Engineer: The target is carbonyl reductase (NADPH) from Hydroidolina: MSPRVFVVTGSNKGIGKSIVKLLLQDKEEKIVYLTSRNIELGLKAVEELAALDLHAEYHQLDITDQNSINSLRDHLLSKHNGLDVLVNNAAIAYKEASNAPFSEQAEVTINANFFGTIQVCDTLFPILKPNARVVHVSSMVSEYAFNKLSDDRKQQFKNSNLTINGLKELLLLFVEHAKSDTLVENGWPKTAYGMSKIGVSILTQLQQREFDKNPELNIIVNSCCPGLVNTDMTGGKYDNMLTPDEGADTPTFLALLPVGDNSMPKGCFYKLRKPVPYPPSS

The starting minibinder is: MTKQEIIDDAIIKLESIKSEFAKKREELDEDPDPNYVRVGAGSIDMYQTMIDIINDAIEELEQ

Predicted complex (target, then binder):
Amino acid sequence: MSPRVFVVTGSNKGIGKSIVKLLLQDKEEKIVYLTSRNIELGLKAVEELAALDLHAEYHQLDITDQNSINSLRDHLLSKHNGLDVLVNNAAIAYKEASNAPFSEQAEVTINANFFGTIQVCDTLFPILKPNARVVHVSSMVSEYAFNKLSDDRKQQFKNSNLTINGLKELLLLFVEHAKSDTLVENGWPKTAYGMSKIGVSILTQLQQREFDKNPELNIIVNSCCPGLVNTDMTGGKYDNMLTPDEGADTPTFLALLPVGDNSMPKGCFYKLRKPVPYPPSS
Amino acid sequence: MTKQEIIDDAIIKLESIKSEFAKKREELDEDPDPNYVRVGAGSIDMYQTMIDIINDAIEELEQ
């Protein structure tokens, strides 16, 4: 029986690298791809894991570059005849010191975090094997930003008839209103990262709905955030800082959901291994 | 202290805390760009929620 094949996007450092590490420490034999936009940084991360006797495969991946994604797809087909697990972790956020206008921040962030994730999914979903697991690393910011939407915008995202194309249109409308400097009167929060993660969190539900049209494939899509570290471990009252390994726990748990266990909800947003309502209750 | 002095002091403290979170987020960035951090959603999320909450609090105090 061939080992299951895992891809983790944006995994040369931080929580992404910790997800690779935790997957490699799991007892079942598996092939885990550490991927990064920058080849040199990715190979350095592979070497660091190898020093711990943890052996990841490497492949270059820039989620904003369709040719890069196609190269990964072709490699996975050639070497493994497909893909068992996809963890979408690659993302950007603008620095606080950035002088870029918000219109640019909105467009670049939405294109990278939301449309880049979709681009990876559209290219790799056709090669997913039966019983595949897809994990989107989203954010608690997606809850915080959702609560700041106007009531009309909240209802658009909650609409039971919303499609993936409808979701794309909503995020492009946000970018349009950022460009015209009309976010507030059009019901949007002024957060590019938050809006991109609302998109990713909602995308999860819609992708699961699509996979459920072929239920015998048993493909599960979930999203999550890292959650908070236990304050008792740090002793700090204002500091619930996660280590990368602690932040990697929930994404890794979702990536390893067993085939025969139907007890866990799918198409959901997870914190600390547990599903929570998304969109959030007000 | 006057009410305005209390507000100004609170803003200074909030800016300092935000700067610490922003610095920790940026320390994870090994793919340099003058404008943004590329380290993955999970690492960004550890700090971005606090940065966004702090920015909202500062905005409210400045009104």

Analyst: Every structure here is predicted, and every binding outcome is inferred from those structures rather than measured.

Engineer: Binder loop residue E30 forms a salt bridge with target K13 and rests against L41. Is E30->D good or bad for binding?

Analyst: Good, by prediction, so this variant becomes the incumbent. D30 still touches target K13 and L41, and hydrogen-bonds to N12. The shorter side chain may fit this spot more neatly.

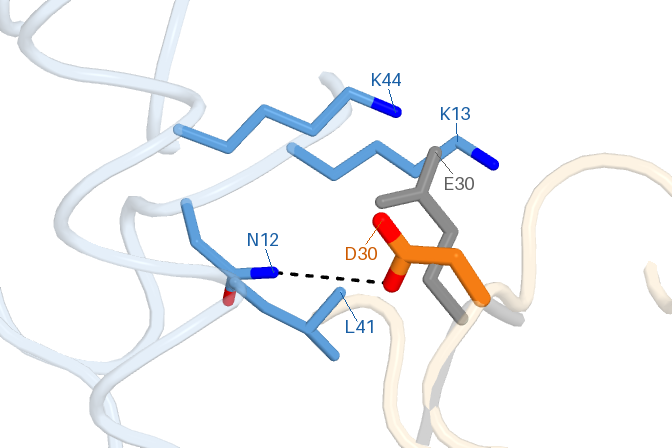
E30->D beside target N12, K13, L41 and K44, with the old side chain gray, the new one orange and the target's residues blue. Each close-up shows one of several predicted models, with close polar atoms joined by dashes; only those that persist from model to model count as bonds in the text.

Engineer: Binder strand residue R38 lies against the like-charged target R37, while D45, in the second helix, hydrogen-bonds to target S139 and the M140 backbone. How does R38->Y + D45->H affect the thermodynamic favourability of binding?

Analyst: Predicted favourability falls sharply, and the incumbent stays. No reliable binding pose emerges. Histidine might crowd the site around target S139, but either edit could be responsible.

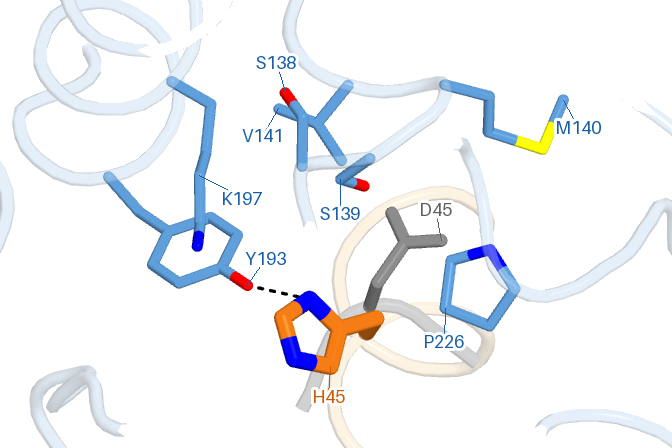
D45->H among target residues including S139, M140, Y193 and P226.

Engineer: E26, in the binder's first helix, leans on target K95. Could E26->G boost affinity?

Analyst: No, it is predicted to reduce binding and is dropped. The binder's placement becomes uncertain. Glycine leaves no side chain to meet target K95 and may also loosen the helix.

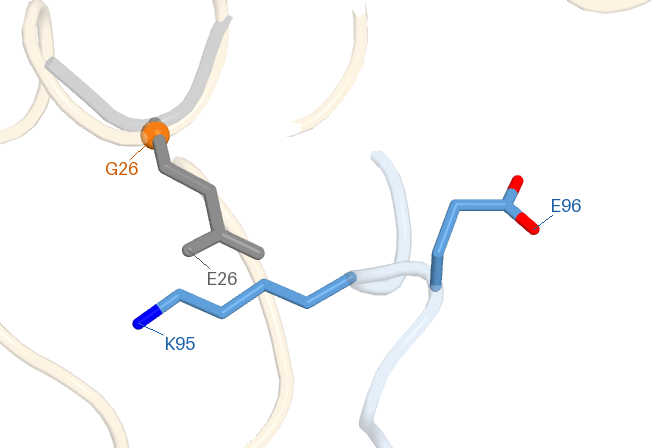
E26->G near target K95 and E96.

Engineer: Binder R25, in the first helix, hydrogen-bonds to the backbone of target Y94. T49, in the second, only grazes target S139, M140 and V141. Good or bad: R25->Q + T49->Y?

Analyst: Good in the model, and both edits carry forward. Q25 makes no consistent contact, but Y49 lies against target M140, V141 and Y144. Covering that hydrophobic patch plausibly outweighs the lost hydrogen bond, though neither edit appears alone.

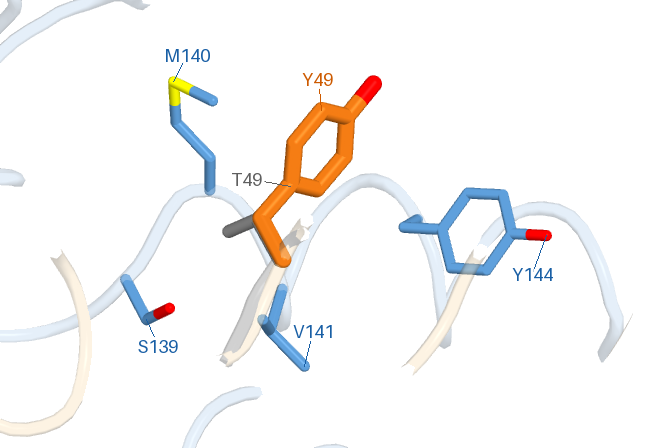
T49->Y beside target S139, M140, V141 and Y144.

Engineer: One helical turn along, binder I53 touches target Y144. What does I53->W do to the favourability of binding?

Analyst: It goes down in the prediction, so isoleucine stays. W53 still meets target Y144, and binder V37 gains contact with target A93. These contacts don't explain the decline.

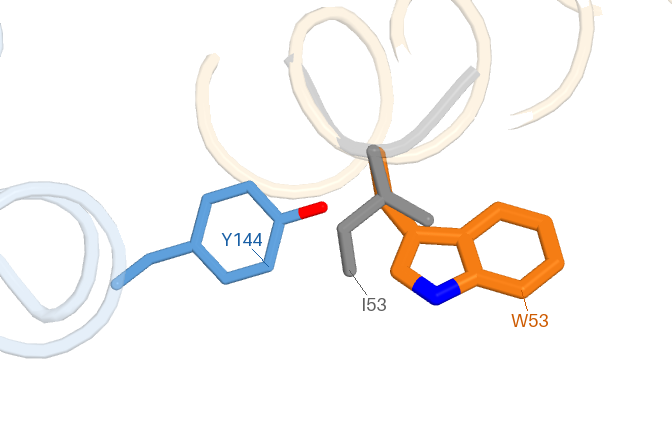
I53->W next to target Y144.

Engineer: The incumbent's D30 sits against target K13 and L41. Could D30->S strengthen binding?

Analyst: No, predicted binding stays about level, and D30 remains. S30 touches target K13 and hydrogen-bonds to N12, while binder N35 loses its hydrogen bond to target S98. Either short polar side chain seems to serve here.

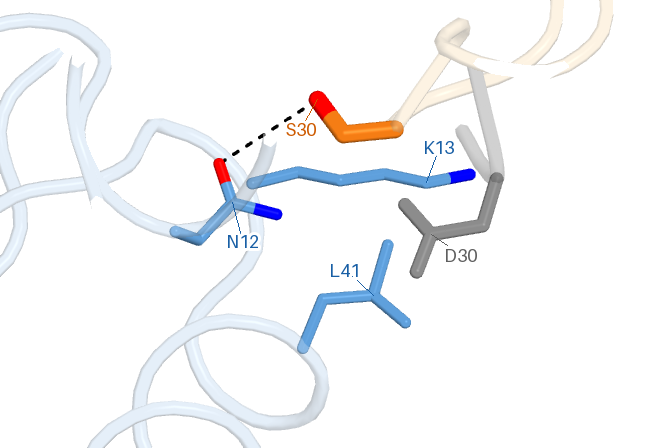
D30->S with target N12, K13 and L41.

Engineer: G40, on the binder's strand, just brushes target N89, A90 and A91, and Y47, in the second helix, rests on target M241. Is G40->I + Y47->I good or bad?

Analyst: Very bad for predicted binding, so neither is kept. The model finds no dependable arrangement for the complex. A branched side chain may not fit where glycine runs alongside the target, although losing the tyrosine ring could also matter.

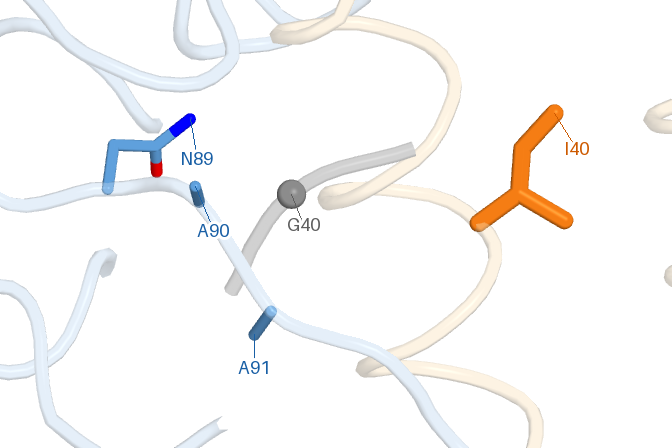
G40->I laid onto the earlier design's pose, beside target N89, A90 and A91.

Engineer: I44, in the binder's second helix, nestles among target A91, I92, A93 and Y193. How does favourability respond to I44->K?

Analyst: Computed favourability drops steeply, and the incumbent holds. K44 gives up that packing and sits near the positive target K13, while binder N35, A41 and G42 lose hydrogen bonds. The site appears to need a hydrophobic side chain, with charge repulsion probably adding to the cost.

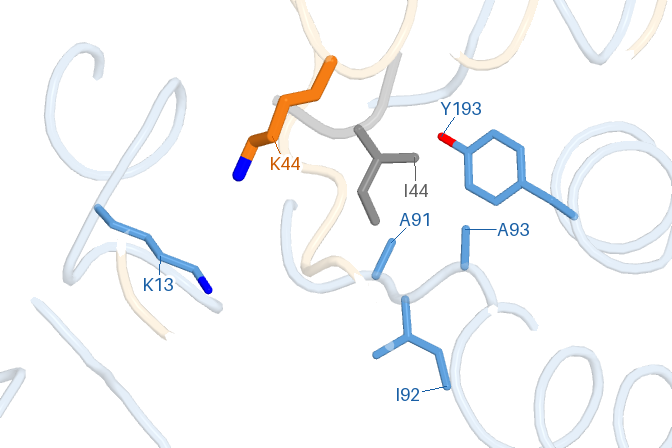
I44->K amid target K13, A91, I92, A93 and Y193.

Engineer: Binder Y49 covers target M140, V141 and Y144. D56, further along that helix, hydrogen-bonds to target Y144 and pairs with K148. Could Y49->L + D56->Q tighten binding?

Analyst: No, binding is expected to weaken, and the pair is discarded. L49 reaches the same patch, but Q56 merely touches target K148, without the salt bridge or hydrogen bond. Those losses, the smaller side chain at 49, or both may outweigh contacts gained elsewhere.

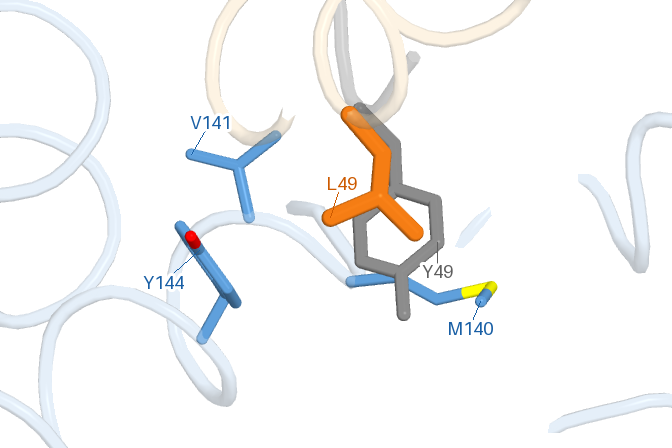
Y49->L against target M140, V141 and Y144.

Engineer: Binder D30 contacts target K13 and L41. A41, at the start of the second helix, touches target V137 and hydrogen-bonds through its backbone to target N89 and Y193. Good or bad: D30->E + A41->K?

Analyst: Bad by a wide predicted margin, leaving the incumbent in place. The variant has no trustworthy pose. Since the starting design docks with glutamate at 30, the likelier cause is a long, charged lysine in alanine's tight space.

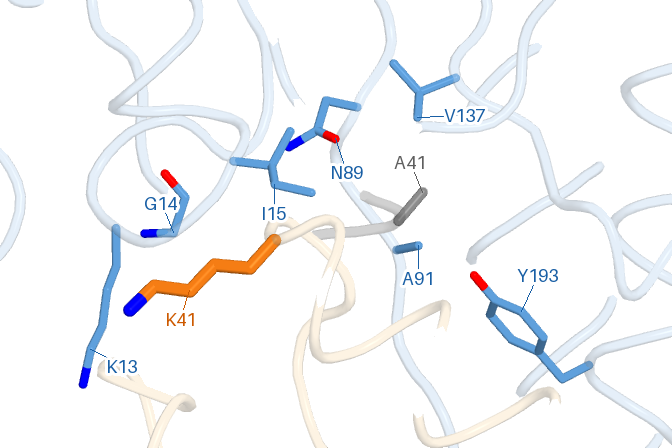
A41->K laid onto the earlier design's pose, among target residues including N89, V137 and Y193.

Engineer: In the binder's loop, D31 forms a salt bridge with target R37 and touches L41, while P34 hardly reaches target K95. How is favourability affected by D31->W + P34->D?

Analyst: It is predicted to fall, so both are left behind. W31 rests on target N38, and D34 makes a backbone hydrogen bond to target K95. The bridge to target R37 disappears, as do hydrogen bonds from binder D33 and N35, although binder D29 now pairs with target K95. Removing proline may also slacken the loop.

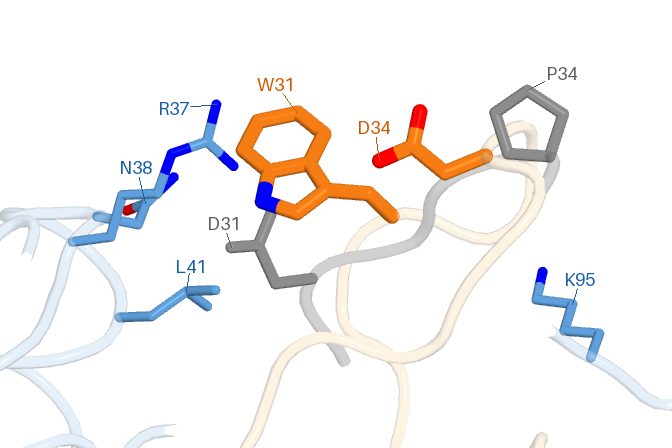
D31->W + P34->D near target R37, N38, L41 and K95.

Engineer: Binder strand residue Y36 lies on target I92 and Y94, and D45 hydrogen-bonds to target S139 and touches P226. Could Y36->I + D45->S raise affinity?

Analyst: Yes, predicted binding improves, making this the incumbent. I36 keeps the same partners, while S45 hydrogen-bonds to target S139, Y193 and the S138 backbone. A small, neutral hydroxyl may suit this polar site better than a charge, though the credit belongs to the pair.

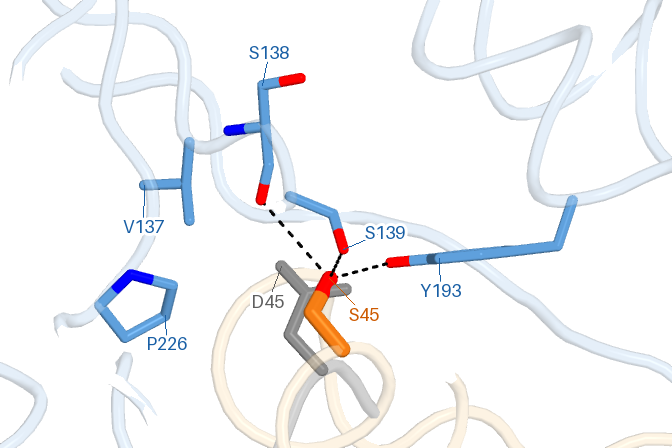
D45->S among target V137, S138, S139, Y193 and P226.

Engineer: Binder D30 now pairs with target K13 and touches L41. Loop residue N35 contacts target Y94 and hydrogen-bonds to S98 and the K95 backbone. Is D30->L + N35->M good or bad?

Analyst: Bad, according to the prediction, and the incumbent stands. L30 scarcely meets the target. M35 keeps the backbone bond and reaches target A100, but loses the hydrogen bond to S98. Hydrophobic replacements seem not to repay the polar interactions they remove.

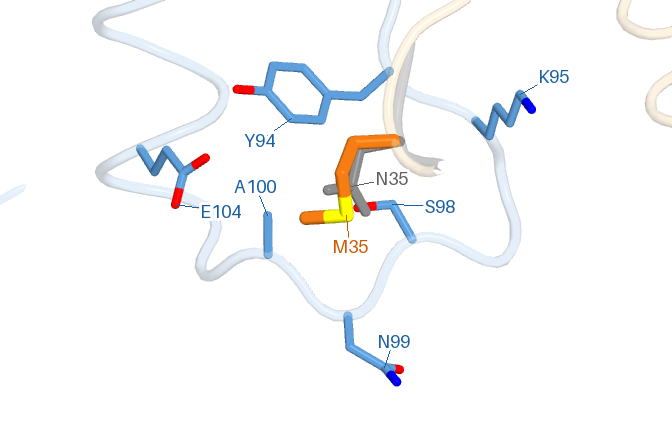
N35->M beside target residues including Y94, K95, S98 and A100.

Engineer: Binder strand residue V39 touches target K13, and S43, in the second helix, hydrogen-bonds to the backbone of target I15. What happens to favourability with V39->A + S43->D?

Analyst: It rises in the model, and both are kept. A39 makes a backbone-to-backbone hydrogen bond with target A91. D43 retains serine's bond and settles against target G14 and I15, though binder G42 loses its bond to target N89. Alanine may let the strand approach more closely, and aspartate may suit the backbone amides of this glycine-rich stretch, but their contributions can't be separated.

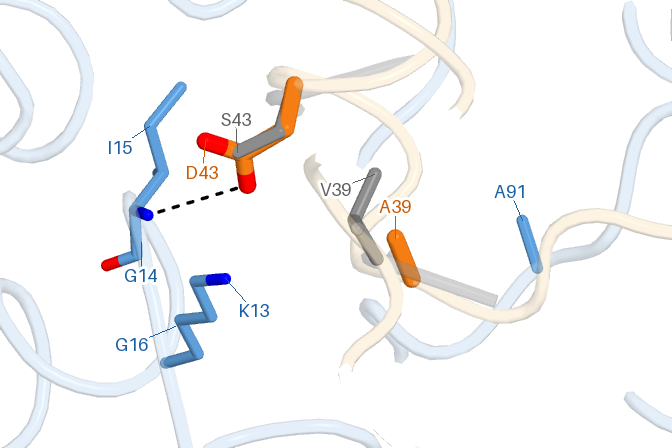
V39->A + S43->D with target K13, G14, I15, G16 and A91.

Engineer: Which design comes out best overall?

Analyst: That last variant, carrying R25->Q + E30->D + Y36->I + V39->A + S43->D + D45->S + T49->Y. Its interface is confidently modelled, and its predicted binding is far better than the starting design's. Its sequence is: MTKQEIIDDAIIKLESIKSEFAKKQEELDDDPDPNIVRAGAGDISMYQYMIDIINDAIEELEQ

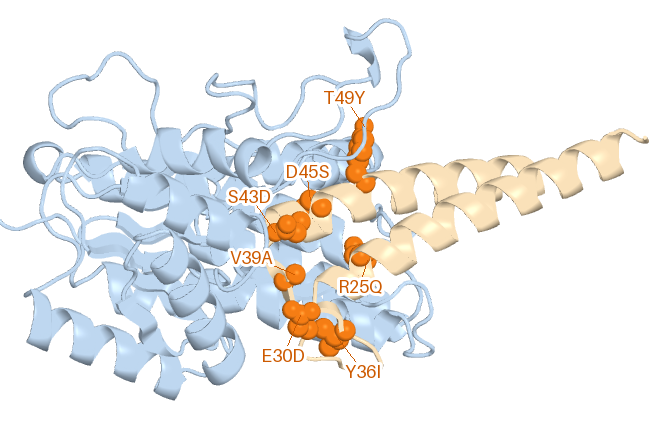
The whole final complex, with the target pale blue, the binder pale orange and side chains that differ from the start as orange spheres.

Engineer: What does this target want from a binder?

Analyst: The predictions favour a binder whose backbone at 35, 37, 39 and 41 pairs with target K95, A93, A91 and N89, with small residues at 39 through 41. In the second helix, they favour hydrophobic I44 against target I92 and Y193, tyrosine at 49 over target M140, V141 and Y144, and an acid at 56 facing target K148. Aspartate at 43 and serine at 45 fit the polar sites. The binder's loop fares best with a short polar residue at 30, an acid at 31 and asparagine at 35. Many of these preferences rest on paired edits and remain tentative.

The predictions argue against lysine at binder position 44, glycine at 26 and tryptophan at 53 and, less certainly, against bulk at 40, 41 or 45 and hydrophobic replacements for the loop's polar contacts.